# Substitutions in a minibinder against a GP-PDE domain-containing protein

The target is a GP-PDE domain-containing protein, or possibly one domain of it.

Target sequence: MILIAHRGNINGPNIMDENKPSYIEDAIDQGYDVEIDVWLLDGKYYLGHDEPSYVVGLEFLGMKSLWIHCKNYEALQDLSQRDLNVFFHTDEDYVLTSKNYIWAYPGKLGNKHTICVMPEWGDYSIDGFAGVCSDYIGDYK

Starting binder sequence: QLSREERLASHRRAYRSFEARAEFGGEEPLSDEELRHLEHHFERAGIRDPAERERIIRGLAGPEAESAFLEVIRRAI

Here is the predicted structure of the unmutated complex.
């Protein structure tokens, strides 16, 4: 089962360190995949959920453990052309990633190709999923 | 200060309450626990404008509870 640290969080939300490059690297070093939020503005990549916060390069984004939530069309257009696992936010309950995973919002049905997102919000079962994305991903290890 | 387990339990109770409001309609004002948890989701979603927060709170306490709920959780992820 794939274990994905939401914004790098392992043991609960960490507003100060979420999407920081070093925080992400620490989660990878602990053996987790990581979901990050990425913007492309004026030819530069930035991490950050609500706004671009931390400049990063393509070498950082090329780490194999990353699940890249593109925050603007420019990021999606550019990063989807690369050998990366990317997806773009929609209003629907399910989102397809560029590596053919389904990103499913909390409580939705899934299978061995689906990532169960934030199951802790409703104490949802993770049985039958390909993986889990959580702010408390350490509880699933 | 709440323990990790207490925070998770409170989150679950409030989330289940919002799900019920989304499914059956909100008819009552949000409880203090619901309001506190919603503030957490507002921060996670980047919803900081007081007028926008008030609109969502009213939505959760009325017939538009489903759309208000989905707006917050989708933006918080």
């Amino acid at each position: 089962m794939i274990l994905i640290a939401h914004r790098g969080n392992i043991n609960g939300p960490n507003i100060m360190d979420e999407n920081k490059p070093s925080y992400i690297e620490d989660a990878i070093d602990q053996g987790y995949d990581v979901e990050i939020d990425v913007w492309l503005l004026d030819g530069k990549y930035y991490l950050g959920h609500d706004e671009p916060s931390y400049v990063v390069g393509l070498e950082f984004l090329g780490m194999k453990s990353l699940w890249i939530h593109c925050k603007n069309y420019e990021a999606l257009q550019d990063l989807s052309q690369r050998d990366l696992n990317v997806f773009f936010h929609t209003d629907e309950d399910y989102v397809l990633t560029s590596k053919n995973y389904i990103w499913a919002y909390p409580g939705k049905l899934g299978n061995k190709h689906t990532i169960c997102v934030m199951p802790e919000w409703g104490d949802y079962s993770i049985d039958g999923f390909a993986g889990v994305c959580s702010d408390y991903i350490g509880d699933y290890k | 200060q709440l323990s990790r387990e207490e925070r998770l339990a409170s989150h679950r109770r409030a989330y289940r309450s919002f799900e019920a409001r989304a499914e059956f309609g909100g008819e009552e004002p949000l409880s203090d626990e619901e309001l506190r948890h919603l503030e957490h989701h507002f921060e996670r979603a980047g919803i900081r404008d007081p007028a926008e927060r008030e609109r969502i709170i009213r939505g959760l306490a009325g017939p538009e509870a489903e759309s208000a709920f989905l707006e917050v959780i989708r933006r918080a992820i």

Every structure and outcome here is a computed prediction, and none has been tested in the laboratory.

## The binder's loops and helix 1

Q: What happens with G46H, in a loop of the binder?

A: The predicted effect is negative. G46 only grazes target D50, and with histidine there the model cannot place the binder with confidence. The loop may need glycine's small size or backbone freedom. The starting design remains the current lead.

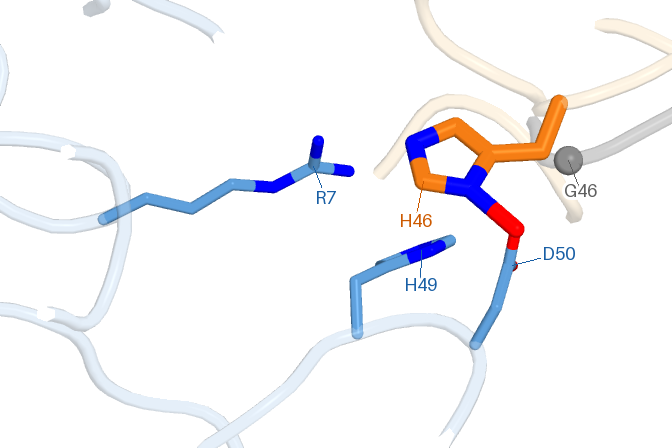
G46H, with the old residue in gray, the new one in orange, and target R7, H49 and D50 in blue. Each close-up shows one of several predicted models, with close polar atoms joined by dashes; the description keeps to bonds found in a majority of the models.

Q: How does Y15V, in binder helix 1, fare?

A: It is predicted to be deleterious, so Y15 stays. The tyrosine lies against target W121 and Y124, whereas the valine mutant has no reliable placement. A short, branched side chain probably cannot cover those two rings.

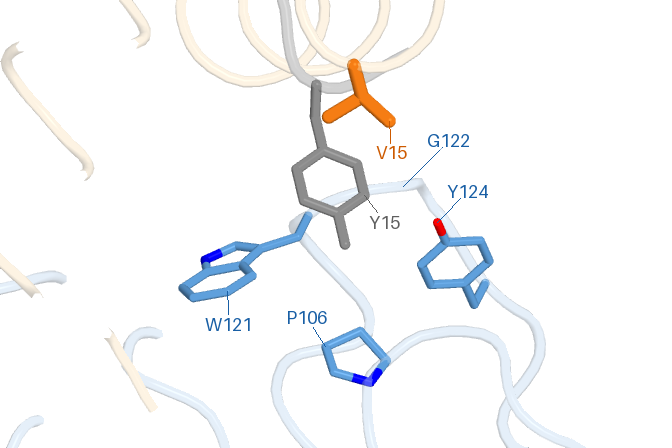
Y15V with target P106, W121, G122 and Y124.

Q: What does I77V do at the binder's C terminus?

A: By the model, this mutant is far less likely to bind. I77 hydrogen-bonds through its backbone to target H6 and R7 and nestles against target Y105, P106, V117 and W121. With valine, only a methylene smaller, no dependable complex emerges. This suggests a pocket that must be filled closely, and isoleucine is kept.

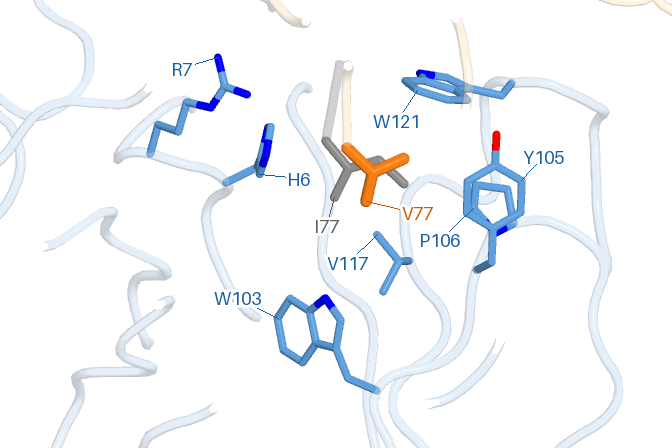
I77V among target H6, R7, W103, Y105, P106, V117 and W121.

Q: And H11F, in helix 1?

A: The substitution is predicted to be neutral. Histidine and phenylalanine both rest on target W121, so this contact seems indifferent to the ring's polarity. The current lead keeps H11.

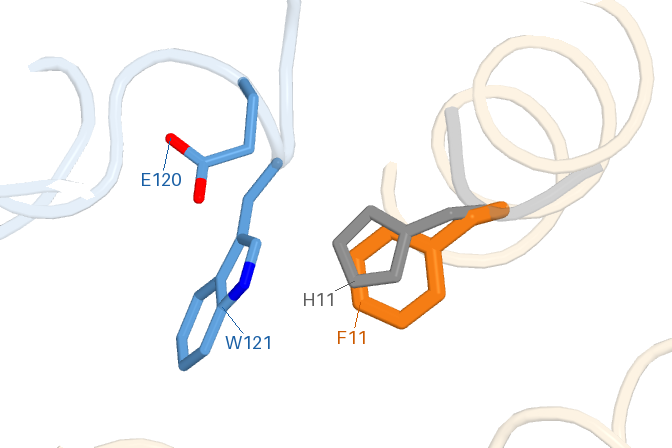
H11F beside target E120 and W121.

## Charges on helices 4 and 1

Q: What follows from L70R, in binder helix 4?

A: The predicted effect is positive, and this mutant becomes the current lead. Leucine makes no lasting contact with the target, while arginine forms a salt bridge with target D93 and a hydrogen bond to the backbone of target D91. Binder R74 gives up its own bond to that backbone, and binder I73 gains contact with target Y105. A long, positively charged side chain plausibly suits this acidic loop, to which leucine offers neither charge nor side-chain hydrogen bonds.

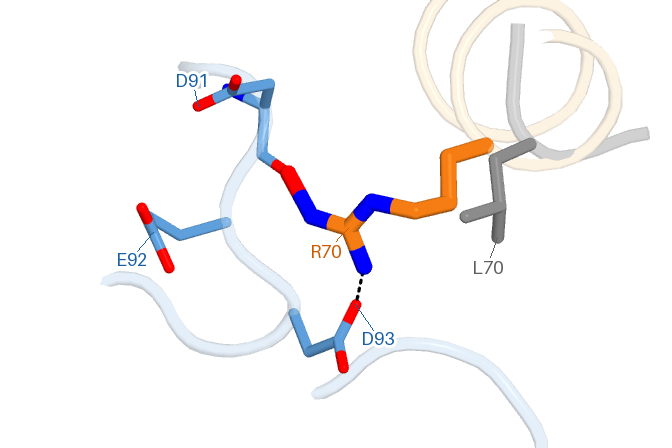
L70R with target D91, E92 and D93.

Q: With R70 in place, what does R16E do in helix 1?

A: It makes binding less likely in the model and is set aside. R16 donates a hydrogen bond to the backbone of target G122 and lies along target Y124, but glutamate holds no consistent contact. It is shorter and cannot donate to a backbone carbonyl, which may account for the loss.

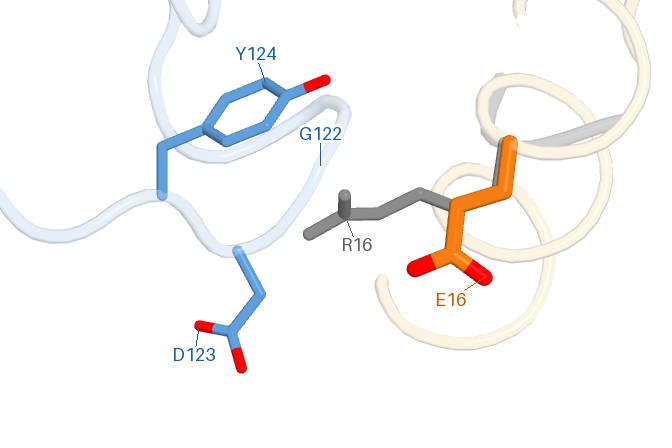
R16E near target G122, D123 and Y124.

Q: What about the same charge reversal in helix 4, R75E?

A: This is also predicted to be deleterious, and R75 stays. The backbone of R75 hydrogen-bonds to target H49, which glutamate only brushes, although binder H40 gains contact with target P13. Since the lost bond belongs to the backbone, the side chain's role is probably indirect. Added negative charge may sit poorly against a site rich in acidic residues.

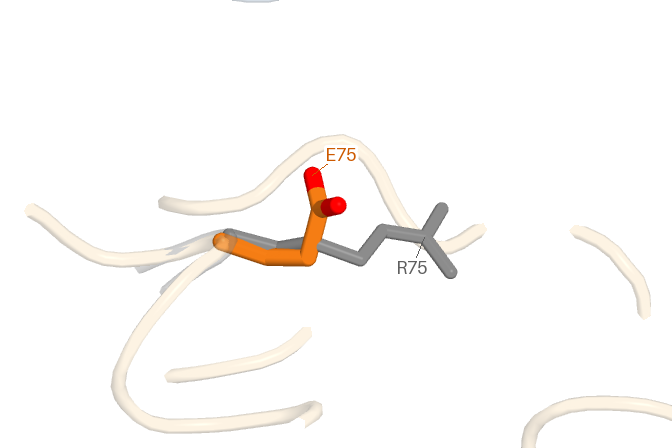
R75E, with no target residue close enough to be drawn.

## Helix 2

Q: How does the binder respond to H37M?

A: The substitution is predicted to be beneficial, and M37 joins R70 in the current lead. Neither histidine nor methionine touches the target steadily here, though binder H11 picks up contact with target W121. The contacts do not clearly explain the gain. Methionine favors helices more than histidine does, so it might steady helix 2.

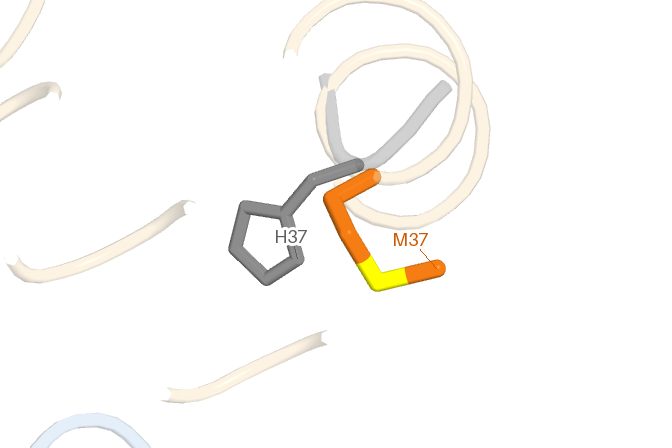
H37M, with no target residue near enough to appear.

Q: One turn along the helix, what comes of H40W?

A: The prediction is essentially unchanged, so H40 is retained. Histidine just skims target P13, while tryptophan leans on target W121. Binder R16 also gains contact with target Y124, but binder R44 loses its packing against target P13. These gains and losses may cancel.

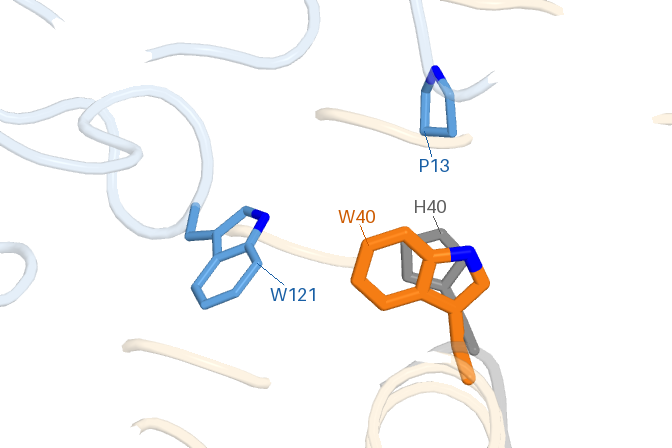
H40W with target P13 and W121.

## Around the target's aromatic residues

Q: What does Y15L do in helix 1?

A: Its predicted effect is negative, and tyrosine stays. Y15 sits against target W121, G122 and Y124, all of which leucine scarcely reaches. Binder R16 and R70 lose their hydrogen bonds to the target backbone. Binder R74 moves its salt bridge from target D91 to D93, bonds to the D91 backbone and meets target H89. Taken with the valine result, this suggests that hydrophobicity alone cannot replace a broad, flat ring.

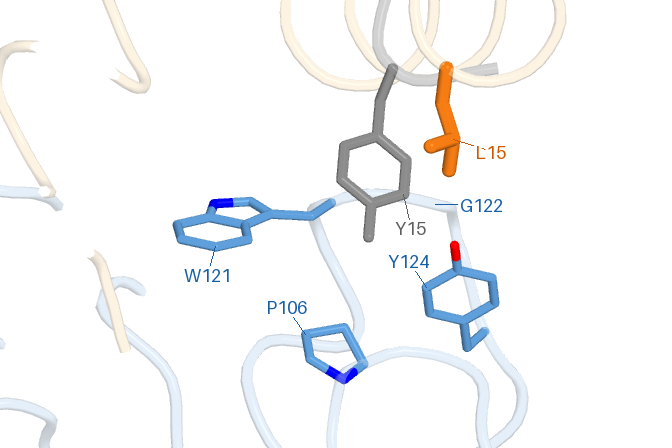
Y15L with target P106, W121, G122 and Y124.

Q: How does the C terminus take I77F?

A: The mutant is predicted to be strongly deleterious and is dropped. Phenylalanine keeps contact with target Y105 and V117 and adds target H89 and W103. However, it loses isoleucine's packing against target W121 and the backbone hydrogen bond to target H6. The larger ring probably seats the chain end differently, and the new neighbors do not appear to compensate.

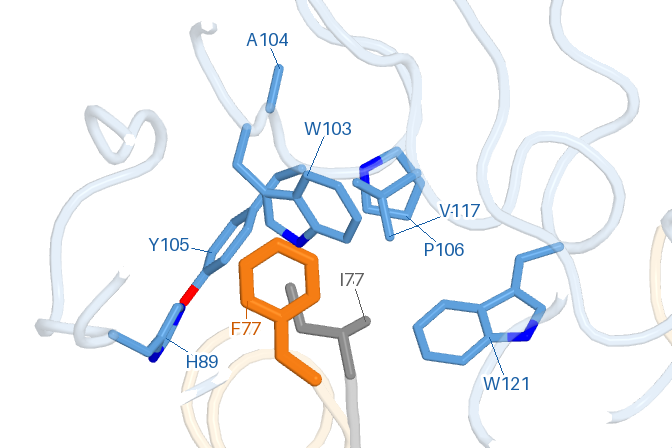
I77F among target H89, W103, Y105, P106, V117 and W121.

Q: What is the result of I73P, in helix 4?

A: By the model, the mutant is less likely to bind, so I73 remains. Isoleucine touches target Y105, P106 and W121, and proline retains only the two aromatic partners. Binder R70 loses its bond to the target D91 backbone, while binder R74 trades its salt bridge with target D91 for one with D93 and approaches the like charge of target K108. Binder L8 gains contact with target E120. Proline lacks a backbone amide hydrogen, so it may distort the helix that presents both arginines.

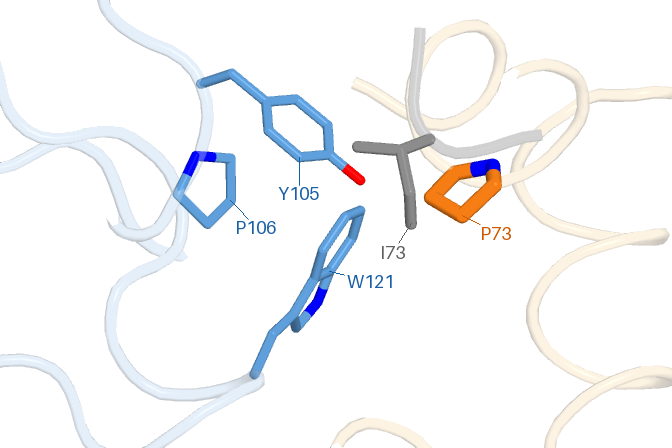
I73P beside target Y105, P106 and W121.

Q: And I77H, at the end of the binder chain?

A: The predicted effect is large and negative, leaving I77 in place. Histidine makes backbone hydrogen bonds to target H6 and R7, hydrogen-bonds to target W103, and lies against target W103, Y105 and V117. Binder R74 also gains a bond to the target D91 backbone. Yet histidine, like phenylalanine, loses contact with target W121. Extra polar bonds seem a poor exchange for an aliphatic side chain that matches the pocket's shape.

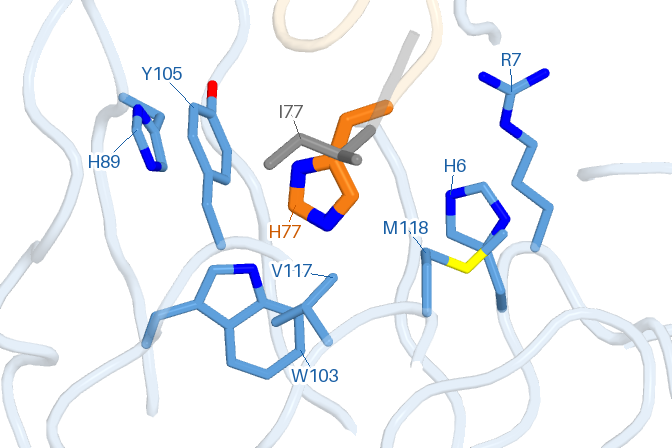
I77H among target H6, R7, H89, W103, Y105 and V117.

Q: What happens in helix 1 with Y15W?

A: It comes out neutral in the prediction, and the current lead keeps Y15. Tryptophan preserves the contacts with target W121, G122 and Y124, reaches target P106 and adds a hydrogen bond to Y124. Tyrosine presumably already supplies most of what this surface can use.

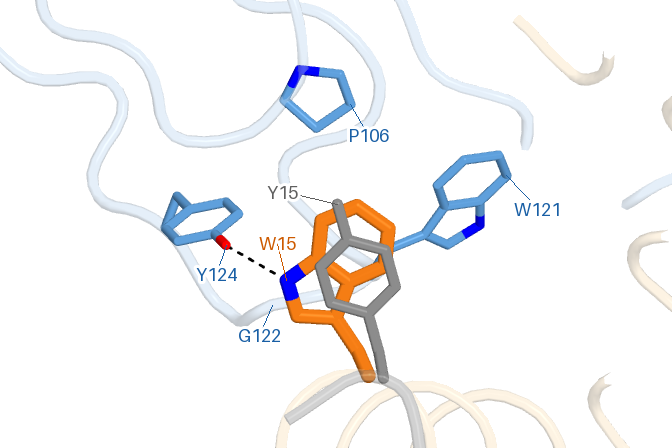
Y15W with target P106, W121, G122 and Y124.

## The faces of helices 1 and 2

Q: What does R12A do in helix 1?

A: The model makes this mutant more likely to bind, and A12 is carried forward with M37 and R70. Arginine hydrogen-bonds to the backbone of target E120 and rests on target D123, whereas alanine sits against target G122. Binder R16 gains contact with target Y124, and binder H11 loses contact with target W121. A small, helix-favoring residue may let helix 1 settle more comfortably against this stretch of the target, outweighing the lost hydrogen bond.

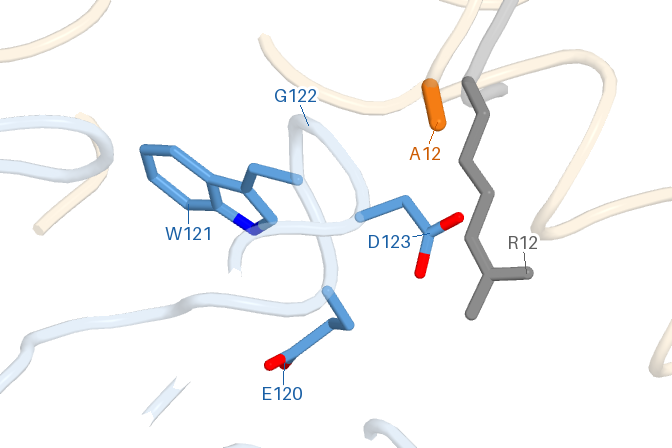
R12A with target E120, W121, G122 and D123.

Q: How does H41L, in helix 2, compare with the current lead?

A: It is predicted to be beneficial, and L41 enters the current lead. Both histidine and leucine touch target W121, but in the mutant binder M37 meets that ring too. Replacing a polar ring with leucine probably gives the tryptophan a more continuous nonpolar surface to lie against.

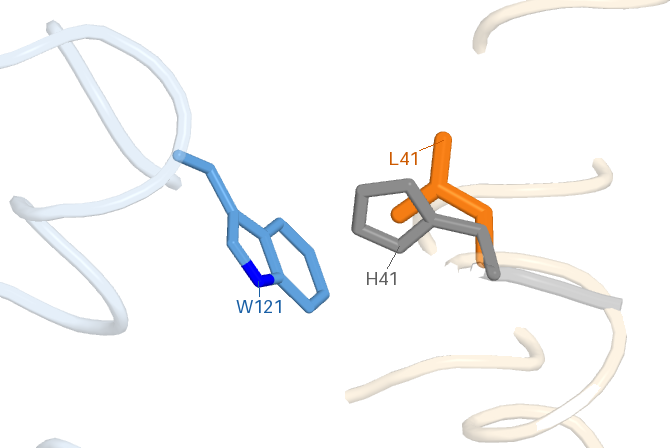
H41L beside target W121.

Q: What is the effect of Y15F, in helix 1?

A: The predicted effect is negligible, so Y15 stays. Phenylalanine covers target P106, W121, G122 and Y124 just as tyrosine does. With valine and leucine both deleterious and tryptophan neutral, the likely requirement is an aromatic ring, and the hydroxyl appears dispensable.

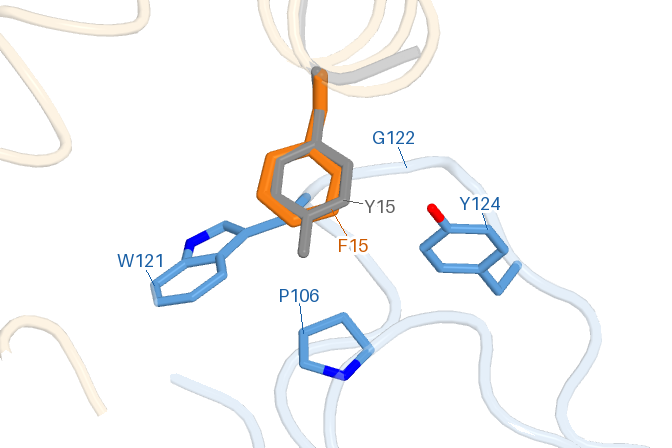
Y15F with target P106, W121, G122 and Y124.

## The whole interface

The best design overall carries R12A/H37M/H41L/L70R. By the model, it is far more likely to bind than the starting design, and its interface is predicted with confidence.

Final binder sequence: QLSREERLASHARAYRSFEARAEFGGEEPLSDEELRMLEHLFERAGIRDPAERERIIRGLAGPEAESAFREVIRRAI

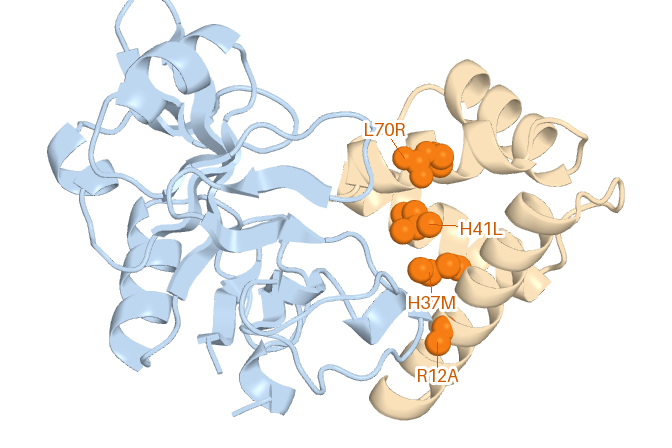
The final complex, with the target in pale blue, the binder in pale orange and the side chains that differ from the start as orange spheres.

The predictions favor a binder that surrounds target W121 with nonpolar surface, supplied here by binder Y15, M37, L41, I73, A76 and I77. Binder position 77 is the most demanding of those tested. It favors isoleucine, which packs against target Y105, V117 and W121 while its backbone bonds to target H6 and R7. Binder position 15 calls for an aromatic ring, with tyrosine, phenylalanine and tryptophan faring about equally. Methionine at 37 and leucine at 41 are preferred to histidine, and alanine at 12 is preferred to arginine beside target G122.

Around that core, the predictions favor arginine at binder position 70, facing target D91 and D93, and arginine over glutamate at 16 and 75. The modelled interface also includes salt bridges from binder R4 to target D139, binder R44 to target E18 and D135, binder R48 to target D50 and binder R74 to target D91, although no mutant tests these positions directly.

The changes to avoid in the binder, by the same predictions, are valine, phenylalanine or histidine at 77, valine or leucine at 15, glutamate at 16 or 75, proline at 73, and histidine in place of the loop glycine at 46.